Substitutions in a minibinder against a probable molybdenum cofactor guanylyltransferase

A site that mixes positive charge with nonpolar surface requires a binder to pair charged groups and cover hydrophobic ones with the same face. This site, on a probable molybdenum cofactor guanylyltransferase from Synergistales, spread arginines, prolines and aromatic rings across helices and loops. The binder was a helical protein of 90 residues. All structures were computed models, and the outcomes were predicted from them without any measurement.

Target sequence: MRMRRCIPRVEPGAHMDASLVILGGGRGTRMGGNKLFLSVGGRFLWEVMLQRMAPWFREVIMSVGPRDVGPLSGLLPPAAPGGVPIRVAVDRSEALGPLEGLRSALAEARSGWAFAVGCDMPLVQHAVVRKMWSLMESRSMVICARLGGFLEPLHAFYSTGCLPAVDDAISRGERRLKGFYHQVEVTVVEEESLRYLPYRRSFLGVNTPKDLADRLDQLGAAPPWVIE

Starting binder sequence: NEFKVENLQDALDETKRAIEEQDKGADIFDLIGMLRQIVVFGLRNIDFDDQDKEELREIGDALENMGDNQSILRQLIDTMVEIAEEKLAE

Modelled complex:
């Protein structure tokens, strides 16, 4: 019997100098419920995401509407895995949309950058996020991928320097994350730059209870890096 | 997916080429991505024994978690070469 090879144990460790922002959704229109509180197997999607992603970043910010603050606060651990601090950012009102969620999170962030992700994205891939981070240019204010011709603003980096443009867009009635992009320098990560990485699954959002169950069963059945 | 490894010899050749690319300063995340694909190929297509399979899974986990650590990348590449060479010698 041959000796077992010594393979380095790697903690998810050298964190990016950025905040993780998990954007709480509004009410789920197809389901009549709030995606922030969807769960499978006794775990919320955001709990799965915290377990996997929090160690990549300096802090976690849960971005939610005012009605969700109480229920969420009762469910949050004192810290995320790795001792990473968790904070809550709150929309100024319920009806301001996802751009307000980004604004409130950026206002709370203690790093100069945030990675913003939907609360329904349990398969975000470390290497994809790291690759996007590595493509930052000195003038970048947003780092956002384009897949199949479409920007992916709910899997993207935002500088806190975006705040004036975000505030301006909200004041004019804009609710969509992409609505302020024309006012700032956006570094677009083209699909070709990600071709060696499992990027498609990194961007998958879960939209229905069945889709949620199928994705979490996949996540539980195999290491995340082998899941399609 | 422009992965072109079809057999164990291809996997070995591409793993060794990763050493050369690392020495030339290739983007570490591109190397991680390619090596990950080689690990998945090996686990799915090559009849490794249980010990080698477990070691390959540990390599895959390390590739997922290592960030931009060049020294760890090199250790993982060297171990993958050893596994492939020993399997080819059977």
């Amino acid at each position: 019997m041959r000796m077992r090879r010594c393979i380095p144990r790697v903690e998810p460790g050298a964190h990016m100098d950025a905040s993780l922002v998990i954007l709480g959704g509004g009410r789920g229109t197809r389901m009549g419920g709030n995606k922030l509180f969807l769960s499978v197997g006794g775990r919320f999607l955001w709990e799965v995401m915290l377990q996997r992603m929090a160690p990549w970043f300096r802090e976690v910010i849960m971005s939610v509407g005012p009605r969700d603050v109480g229920p969420l606060s009762g469910l949050l651990p004192p810290a995320a895995p790795g001792g990473v601090p968790i904070r809550v950012a709150v929309d100024r009102s319920e009806a301001l949309g996802p751009l307000e969620g980004l604004r409130s999170a950026l206002a709370e962030a203690r790093s100069g950058w945030a990675f913003a992700v939907g609360c329904d994205m349990p398969l975000v891939q470390h290497a994809v996020v790291r690759k996007m981070w590595s493509l930052m240019e000195s003038r970048s204010m947003v780092i956002c991928a384009r897949l199949g011709g479409f920007l992916e603003p709910l899997h993207a980096f935002y500088s806190t320097g975006c705040l004036p443009a975000v505030d301006d867009a909200i004041s004019r009635g804009e609710r969509r994350l992409k609505g302020f992009y024309h006012q700032v320098e956006v570094t677009v990560v083209e699909e070709e730059s990600l071709r060696y990485l499992p990027y498609r699954r990194s961007f998958l959002g879960v939209n229905t209870p069945k889709d949620l169950a199928d994705r979490l069963d996949q996540l539980g059945a195999a290491p995340p890096w082998v899941i399609e | 997916n422009e992965f072109k490894v079809e057999n164990l010899q291809d996997a070995l050749d591409e793993t060794k080429r990763a050493i050369e690319e690392q020495d030339k300063g290739a983007d570490i995340f591109d190397l991680i991505g390619m090596l990950r694909q080689i690990v998945v190929f090996g686990l799915r297509n090559i009849d490794f024994d249980d010990q080698d399979k477990e070691e390959l899974r540990e390599i895959g986990d390390a590739l997922e978690n290592m960030g931009d650590n060049q020294s760890i990348l090199r250790q993982l590449i060297d171990t993958m070469v050893e596994i492939a060479e020993e399997k080819l010698a059977e």

Trial 1 changed glutamate 55 to glycine in the binder's third helix. Glu55 had formed a salt bridge with target Arg5, hydrogen-bonded to its backbone and rested against target Ile7. Computed binding went down sharply, and the starting design remained the running best. The variant had no reliable bound arrangement. Glycine removed both the charge and the contact surface, and may also have weakened the helix.

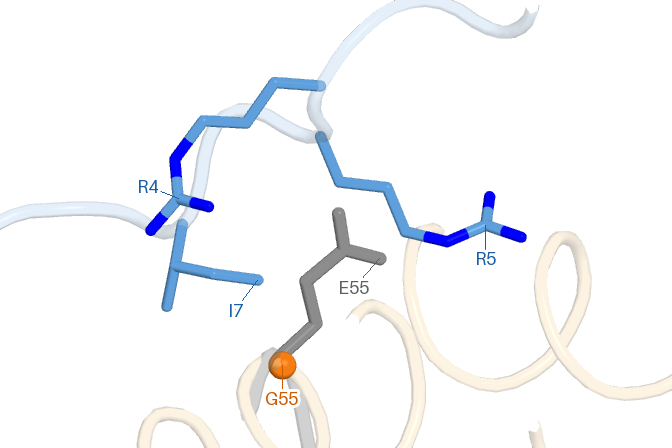
Glutamate 55 to glycine near target Arg4, Arg5 and Ile7, with the old side chain gray, the new one orange and target residues blue, as in all close-ups. In every panel, a dashed line is a polar contact in that particular model; some don't hold up in repeat predictions, and the text doesn't count them.

Trial 2 changed arginine 57 to threonine in the same helix, where Arg57 only grazed target Trp225. The substitution was predicted to be harmless but brought no gain, and was not kept. Thr57 lightly touched target Pro223 and Trp225, while binder Glu54 gained a salt bridge with target Arg4. The long arginine side chain apparently contributed little.

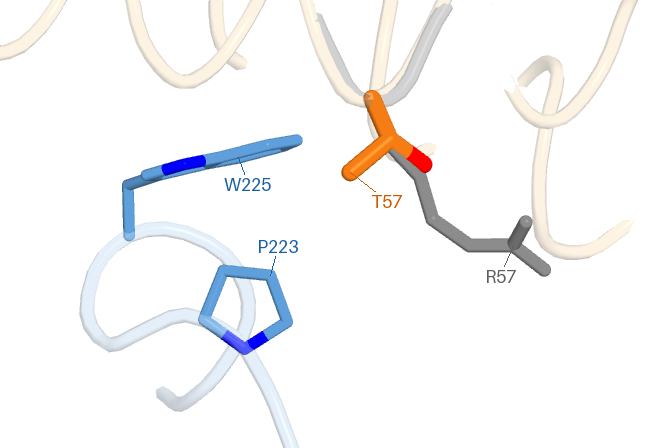
Arginine 57 to threonine, with target Pro223 and Trp225.

In trial 3, glutamate 64 to asparagine altered a third-helix residue that lay against target Trp225 and made backbone hydrogen bonding contact with target His126. The change was predicted to destabilize the complex and was dropped. The model gave no dependable placement of the binder, so the cause could have been the shorter side chain, the lost charge or both.

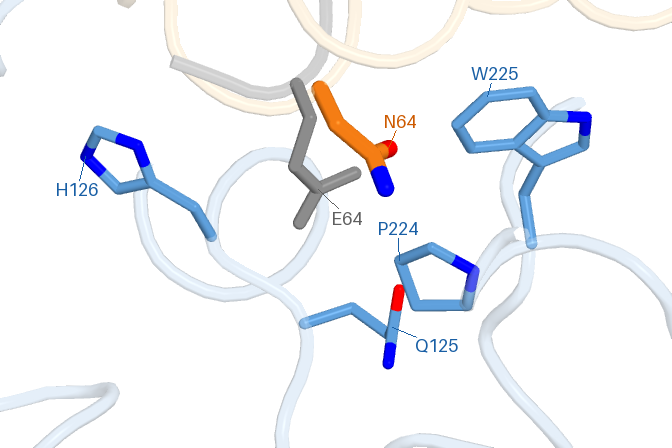
Glutamate 64 to asparagine, with target Gln125, His126, Pro224 and Trp225.

Trial 4 changed aspartate 61 to valine, also in the third helix, removing a hydrogen-bond partner of target Trp225. Computed binding stayed about level, and the running best stood. Val61 lay against the tryptophan instead. In the binder, Leu43 reached target Pro224, Arg44 hydrogen-bonded to the backbone of target Ala221 and Ala222, and Arg36 lost its bond to the Trp225 backbone. These exchanges may have balanced out.

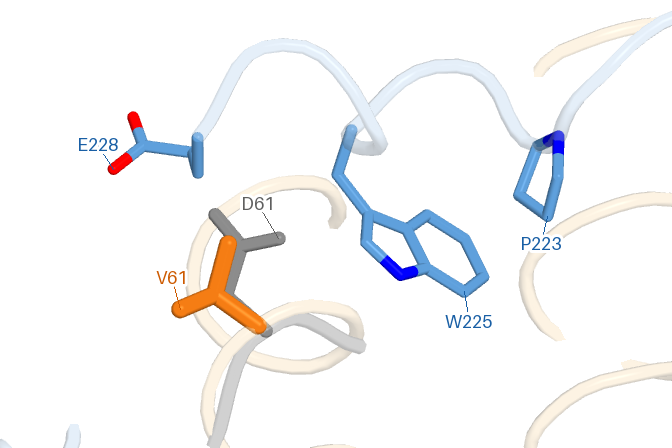
Aspartate 61 to valine, with target Pro223, Trp225 and Glu228.

Trial 5 changed glycine 33 to tryptophan in the second helix, at a point of faint contact with target Tyr196 and Leu197. The substitution was predicted to be harmful and was discarded. No convincing complex emerged, plausibly because the large ring had too little room between the helix and the target loop.

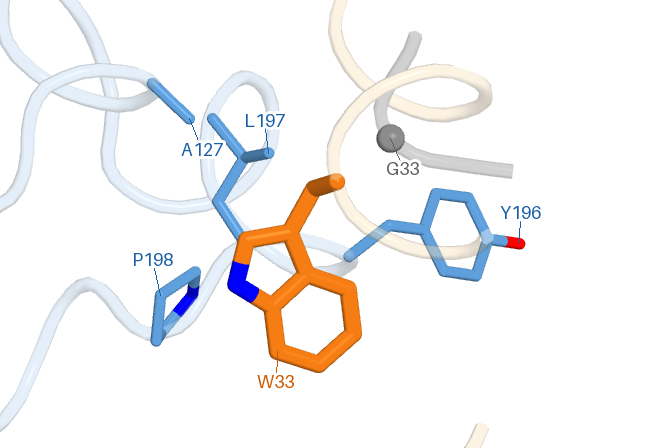
Glycine 33 to tryptophan, with target Ala127, Tyr196, Leu197 and Pro198.

Trial 6 changed methionine 66 to valine, replacing a third-helix side chain that leaned on target Val10. Computed binding went down, so methionine stayed. The variant's position on the target was uncertain. Valine, short and branched near the backbone, may have lacked methionine's reach or suited the helix less well.

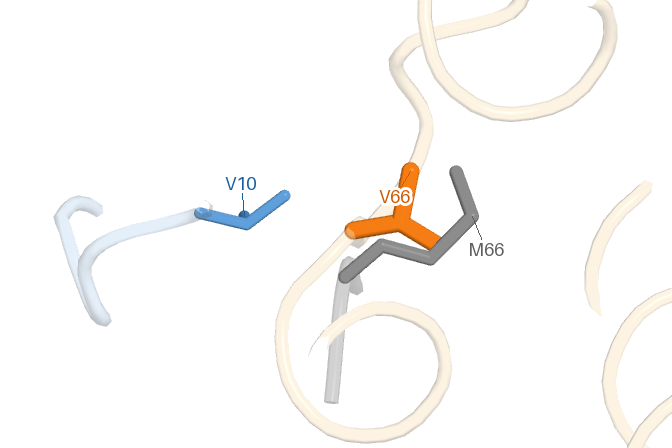
Methionine 66 to valine, with target Val10.

Trial 7 changed alanine 18 to leucine in the first helix, where Ala18 had no lasting contact with the target. This was predicted to stabilize the complex, and the variant became the running best. Leu18 made no lasting contact either, and binder Gln37 lost its hydrogen bond to the backbone of target Tyr196. The contacts did not explain the gain, although better packing within the binder was a possibility.

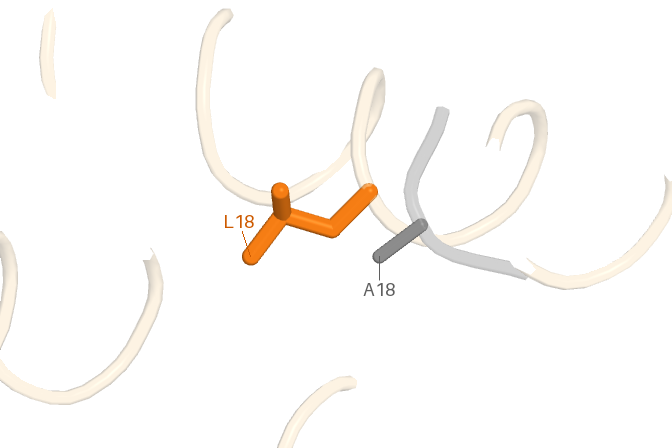
Alanine 18 to leucine, with no target residue close enough to be drawn.

In trial 8, alanine 62 to serine added a hydroxyl where the third helix brushed target Pro8 and Val10. The predicted effect was neutral, and alanine was retained. Ser62 hydrogen-bonded to the Pro8 backbone, but that bond may only have repaid the cost of taking the hydroxyl out of water.

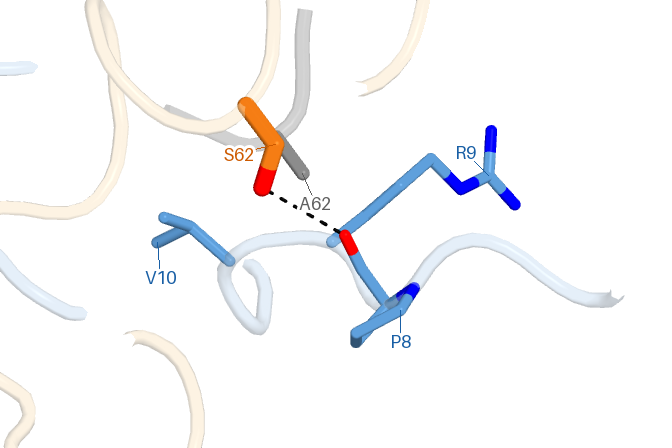
Alanine 62 to serine, with target Pro8, Arg9 and Val10.

Trial 9 changed aspartate 30 to asparagine in the second helix. Asp30 had formed a salt bridge with target Lys131 and lain against target Tyr196. The substitution was predicted to be harmful and was not adopted. Asn30 kept the tyrosine contact but offered the lysine only a hydrogen bond. Binder Glu64 gained a salt bridge with target Arg52, while binder Val40 left target Trp225. Because the two side chains are similar in size, the lost charge was the likely cause.

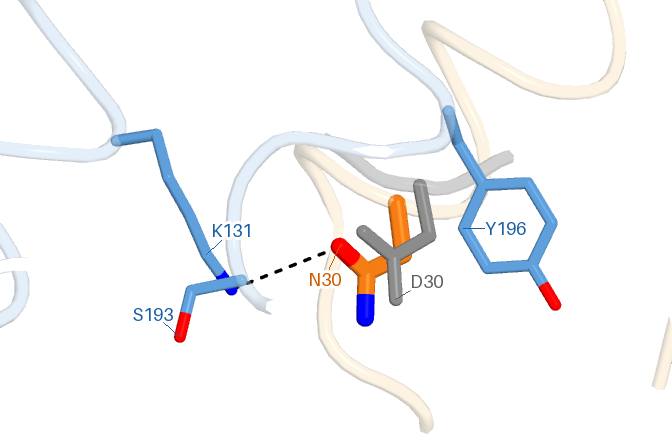
Aspartate 30 to asparagine, with target Lys131, Ser193 and Tyr196.

Trial 10 changed glutamate 86 to phenylalanine in the fourth helix, removing a salt bridge with target Arg5. Computed binding was essentially unchanged, and the running best was kept. Phe86 settled against target Arg2. That contact may have compensated, or the bridge may have been dispensable because other binder acids also served Arg5.

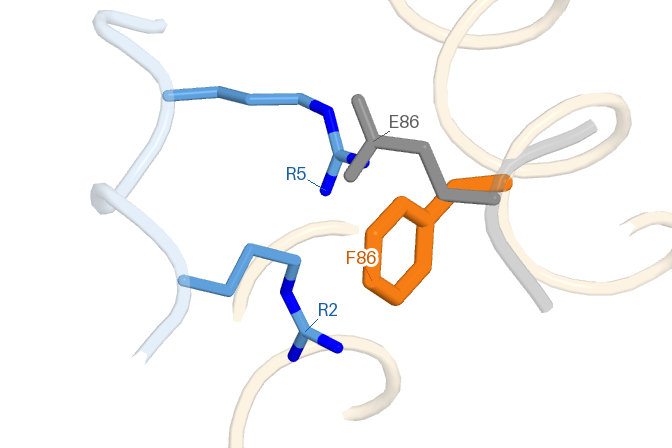
Glutamate 86 to phenylalanine, with target Arg2 and Arg5.

Trial 11 changed aspartate 30 to alanine, trimming the second-helix side chain that met target Lys131 and Tyr196. The change was predicted to destabilize the complex severely and was rejected. No trustworthy bound model resulted. Alanine probably fared worse than asparagine because it gave up hydrogen bonding and contact surface along with the charge.

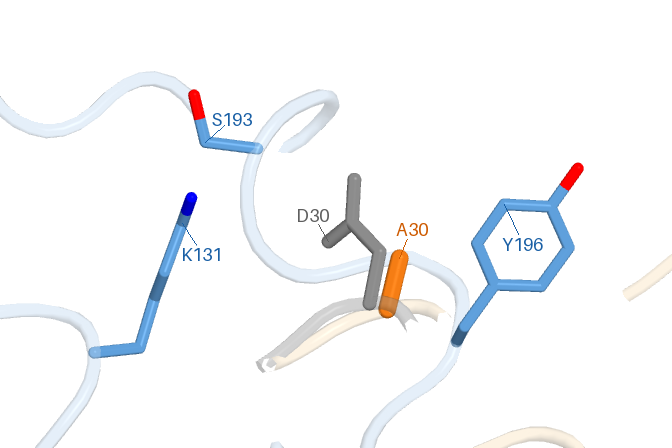
Aspartate 30 to alanine, with target Lys131, Ser193 and Tyr196.

Trial 12 changed glycine 33 to leucine, where the second helix skimmed target Tyr196 and Leu197. Computed binding went down steeply, and glycine was kept. The binder again lacked a well-defined placement. The results with leucine and tryptophan together suggested little room for a bulky side chain, though size alone did not explain the larger loss with leucine.

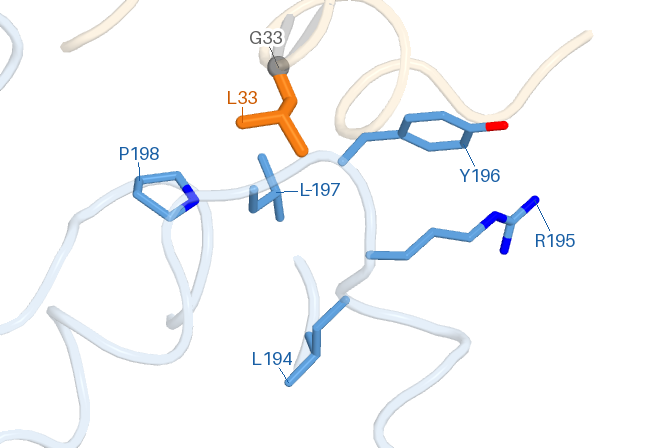
Glycine 33 to leucine, with the variant laid onto the earlier design's pose beside target Leu194, Arg195, Tyr196, Leu197 and Pro198.

Trial 13 changed isoleucine 83 to valine, shortening a fourth-helix side chain that rested on target Arg5. The substitution was predicted to be helpful and joined Leu18 in the running best. Val83 kept the Arg5 contact, and binder Gln37 regained its hydrogen bond to the backbone of target Tyr196. The smaller side chain may have let the binder seat more closely, but the link to that bond was unclear.

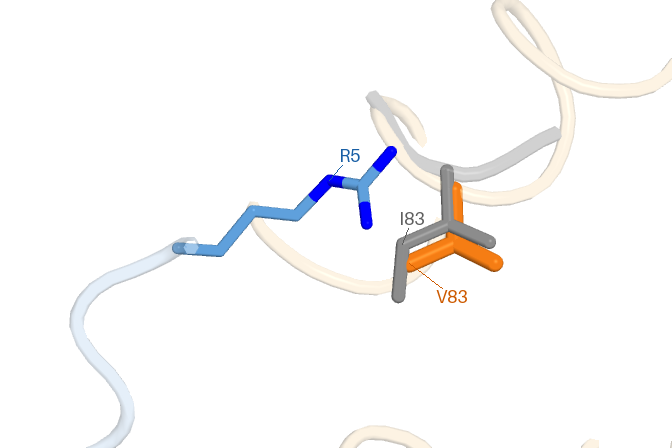
Isoleucine 83 to valine, with target Arg5.

In trial 14, glutamate 82 to alanine removed a fourth-helix acid that only skirted target Arg5 in the running best. The change was predicted to be harmless, without benefit, and was left out. Ala82 touched Arg5 just as lightly, and binder Asn65 lost contact with target Pro12. Glu82 therefore seemed peripheral.

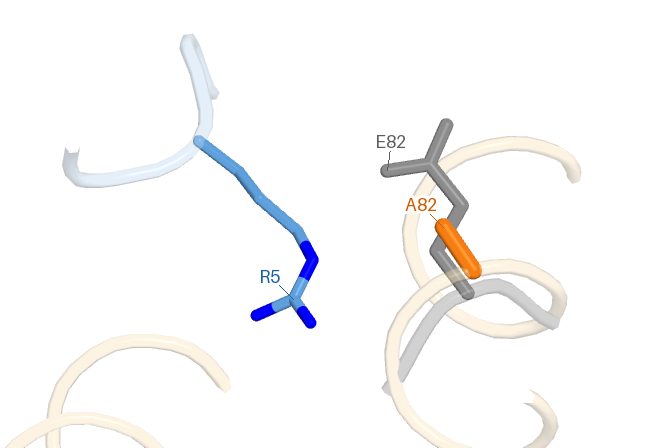
Glutamate 82 to alanine, with target Arg5.

Trial 15 changed glutamate 64 to glutamine in the third helix, where Glu64 lay on target Trp225 and hydrogen-bonded through its backbone to target His126. Computed binding went down, and glutamate was retained. Gln64 preserved the backbone bond but lost the tryptophan contact, as did binder Val39, Val40 and Leu43. Since glutamine matches glutamate in length and both amides fared poorly, the negative charge probably mattered, perhaps through nearby target Arg52.

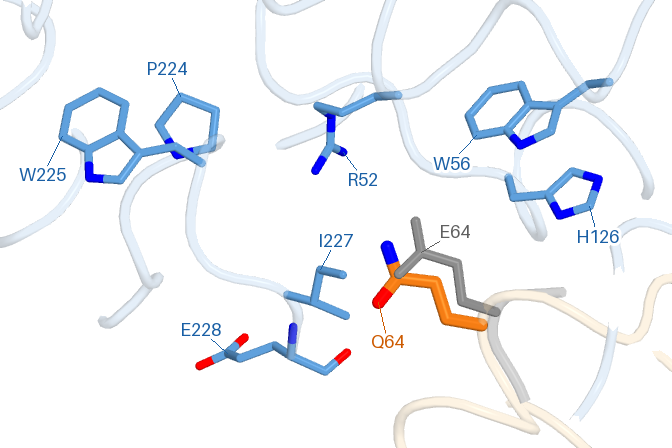
Glutamate 64 to glutamine, with target Arg52, Trp56, His126, Pro224, Trp225, Ile227 and Glu228.

Trial 16 changed arginine 36 to tryptophan in the second helix. Arg36 had touched target Pro198 and hydrogen-bonded to the backbone of target Trp225, but sat near the like charge of target Arg201. The substitution was predicted to stabilize the complex and was carried into the running best. Trp36 kept the hydrogen bond and nestled against Pro198, Arg201 and Trp225, likely replacing repulsion with favorable ring contacts. Binder Glu2 also engaged target Tyr199 and Arg200, and binder Phe3 formed a backbone hydrogen bond with target Arg195. Binder Asp30 lost its bridge to target Lys131, so that particular pairing was apparently not essential.

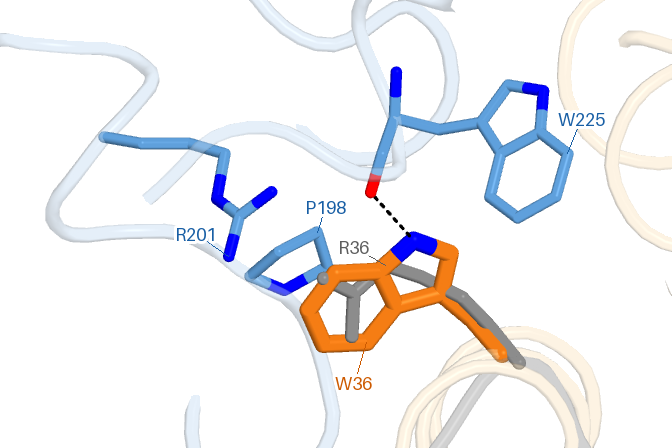
Arginine 36 to tryptophan, with target Pro198, Arg201 and Trp225.

Trial 17 changed glutamate 2 to isoleucine in the binder's N-terminal loop. Glu2 had lain along target Pro198, Tyr199 and Arg200, hydrogen-bonding to the backbone of the latter two. The substitution was predicted to be very harmful and was set aside. Ile2 moved to target Tyr196, binder Phe3 came away from target Arg195, and binder Glu14 lost a hydrogen bond to Tyr196, although Asp30 recovered its salt bridge. Glutamate's hydrogen bonding had probably held the loop in place.

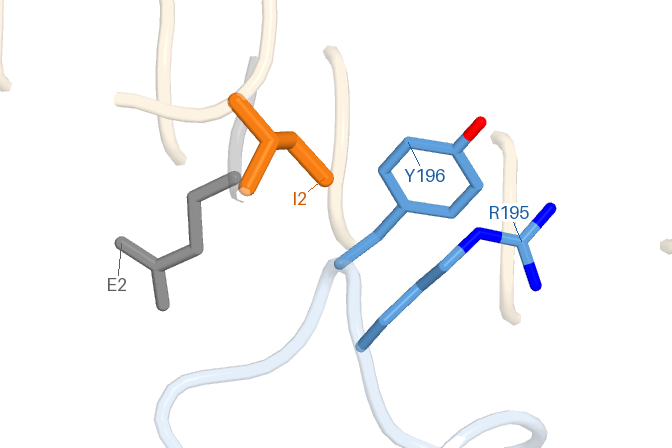
Glutamate 2 to isoleucine, with the old binder laid onto the new pose beside target Arg195 and Tyr196.

Trial 18 changed arginine 17 to glutamate in the first helix, where Arg17 hydrogen-bonded to target Tyr196. Computed binding held about steady, and the running best was unchanged. Glu17 made no persistent target contact, suggesting that the original bond added little.

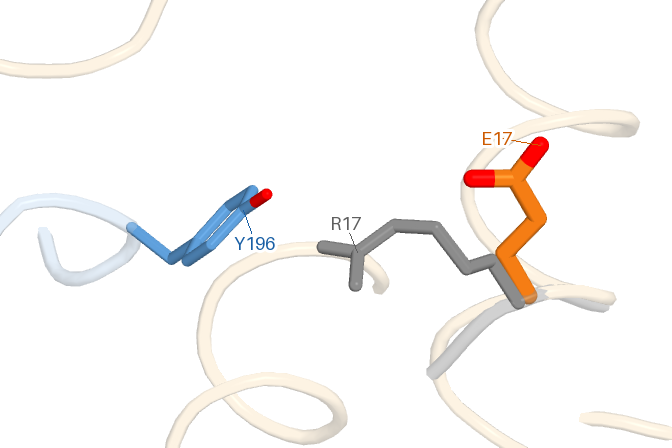
Arginine 17 to glutamate, with target Tyr196.

The best design overall combined alanine 18 to leucine, isoleucine 83 to valine and arginine 36 to tryptophan. Its computed binding was far above that of the starting design, and its interface was modelled with confidence. In this complex, binder Leu18 touched target Tyr196 and binder Glu64 formed a salt bridge with target Arg52.

Final binder sequence: NEFKVENLQDALDETKRLIEEQDKGADIFDLIGMLWQIVVFGLRNIDFDDQDKEELREIGDALENMGDNQSILRQLIDTMVEVAEEKLAE

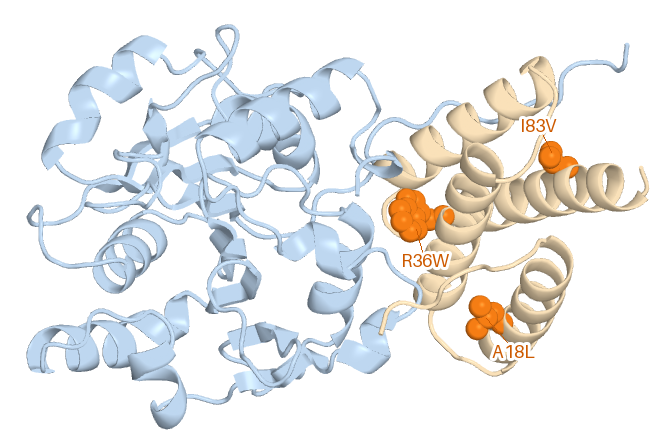
The final complex, with the target pale blue, the binder pale orange and the side chains that differ from the start as orange spheres.

The predictions favored acids at specific binder positions: Glu55 against target Arg5, Glu64 near Arg52 and Trp225, Asp30 near Lys131 and Tyr196, and Glu2 along the backbone of Tyr199 and Arg200. They also favored tryptophan at binder position 36 among target Pro198, Arg201 and Trp225, methionine over valine at 66, leucine at 18 and the compact valine at 83. Binder positions 17, 57, 61, 62, 82 and 86 each tolerated the one alternative tried. The predictions argued against removing the key acids, placing a positive charge beside target Arg201, or putting a bulky side chain in place of binder Gly33.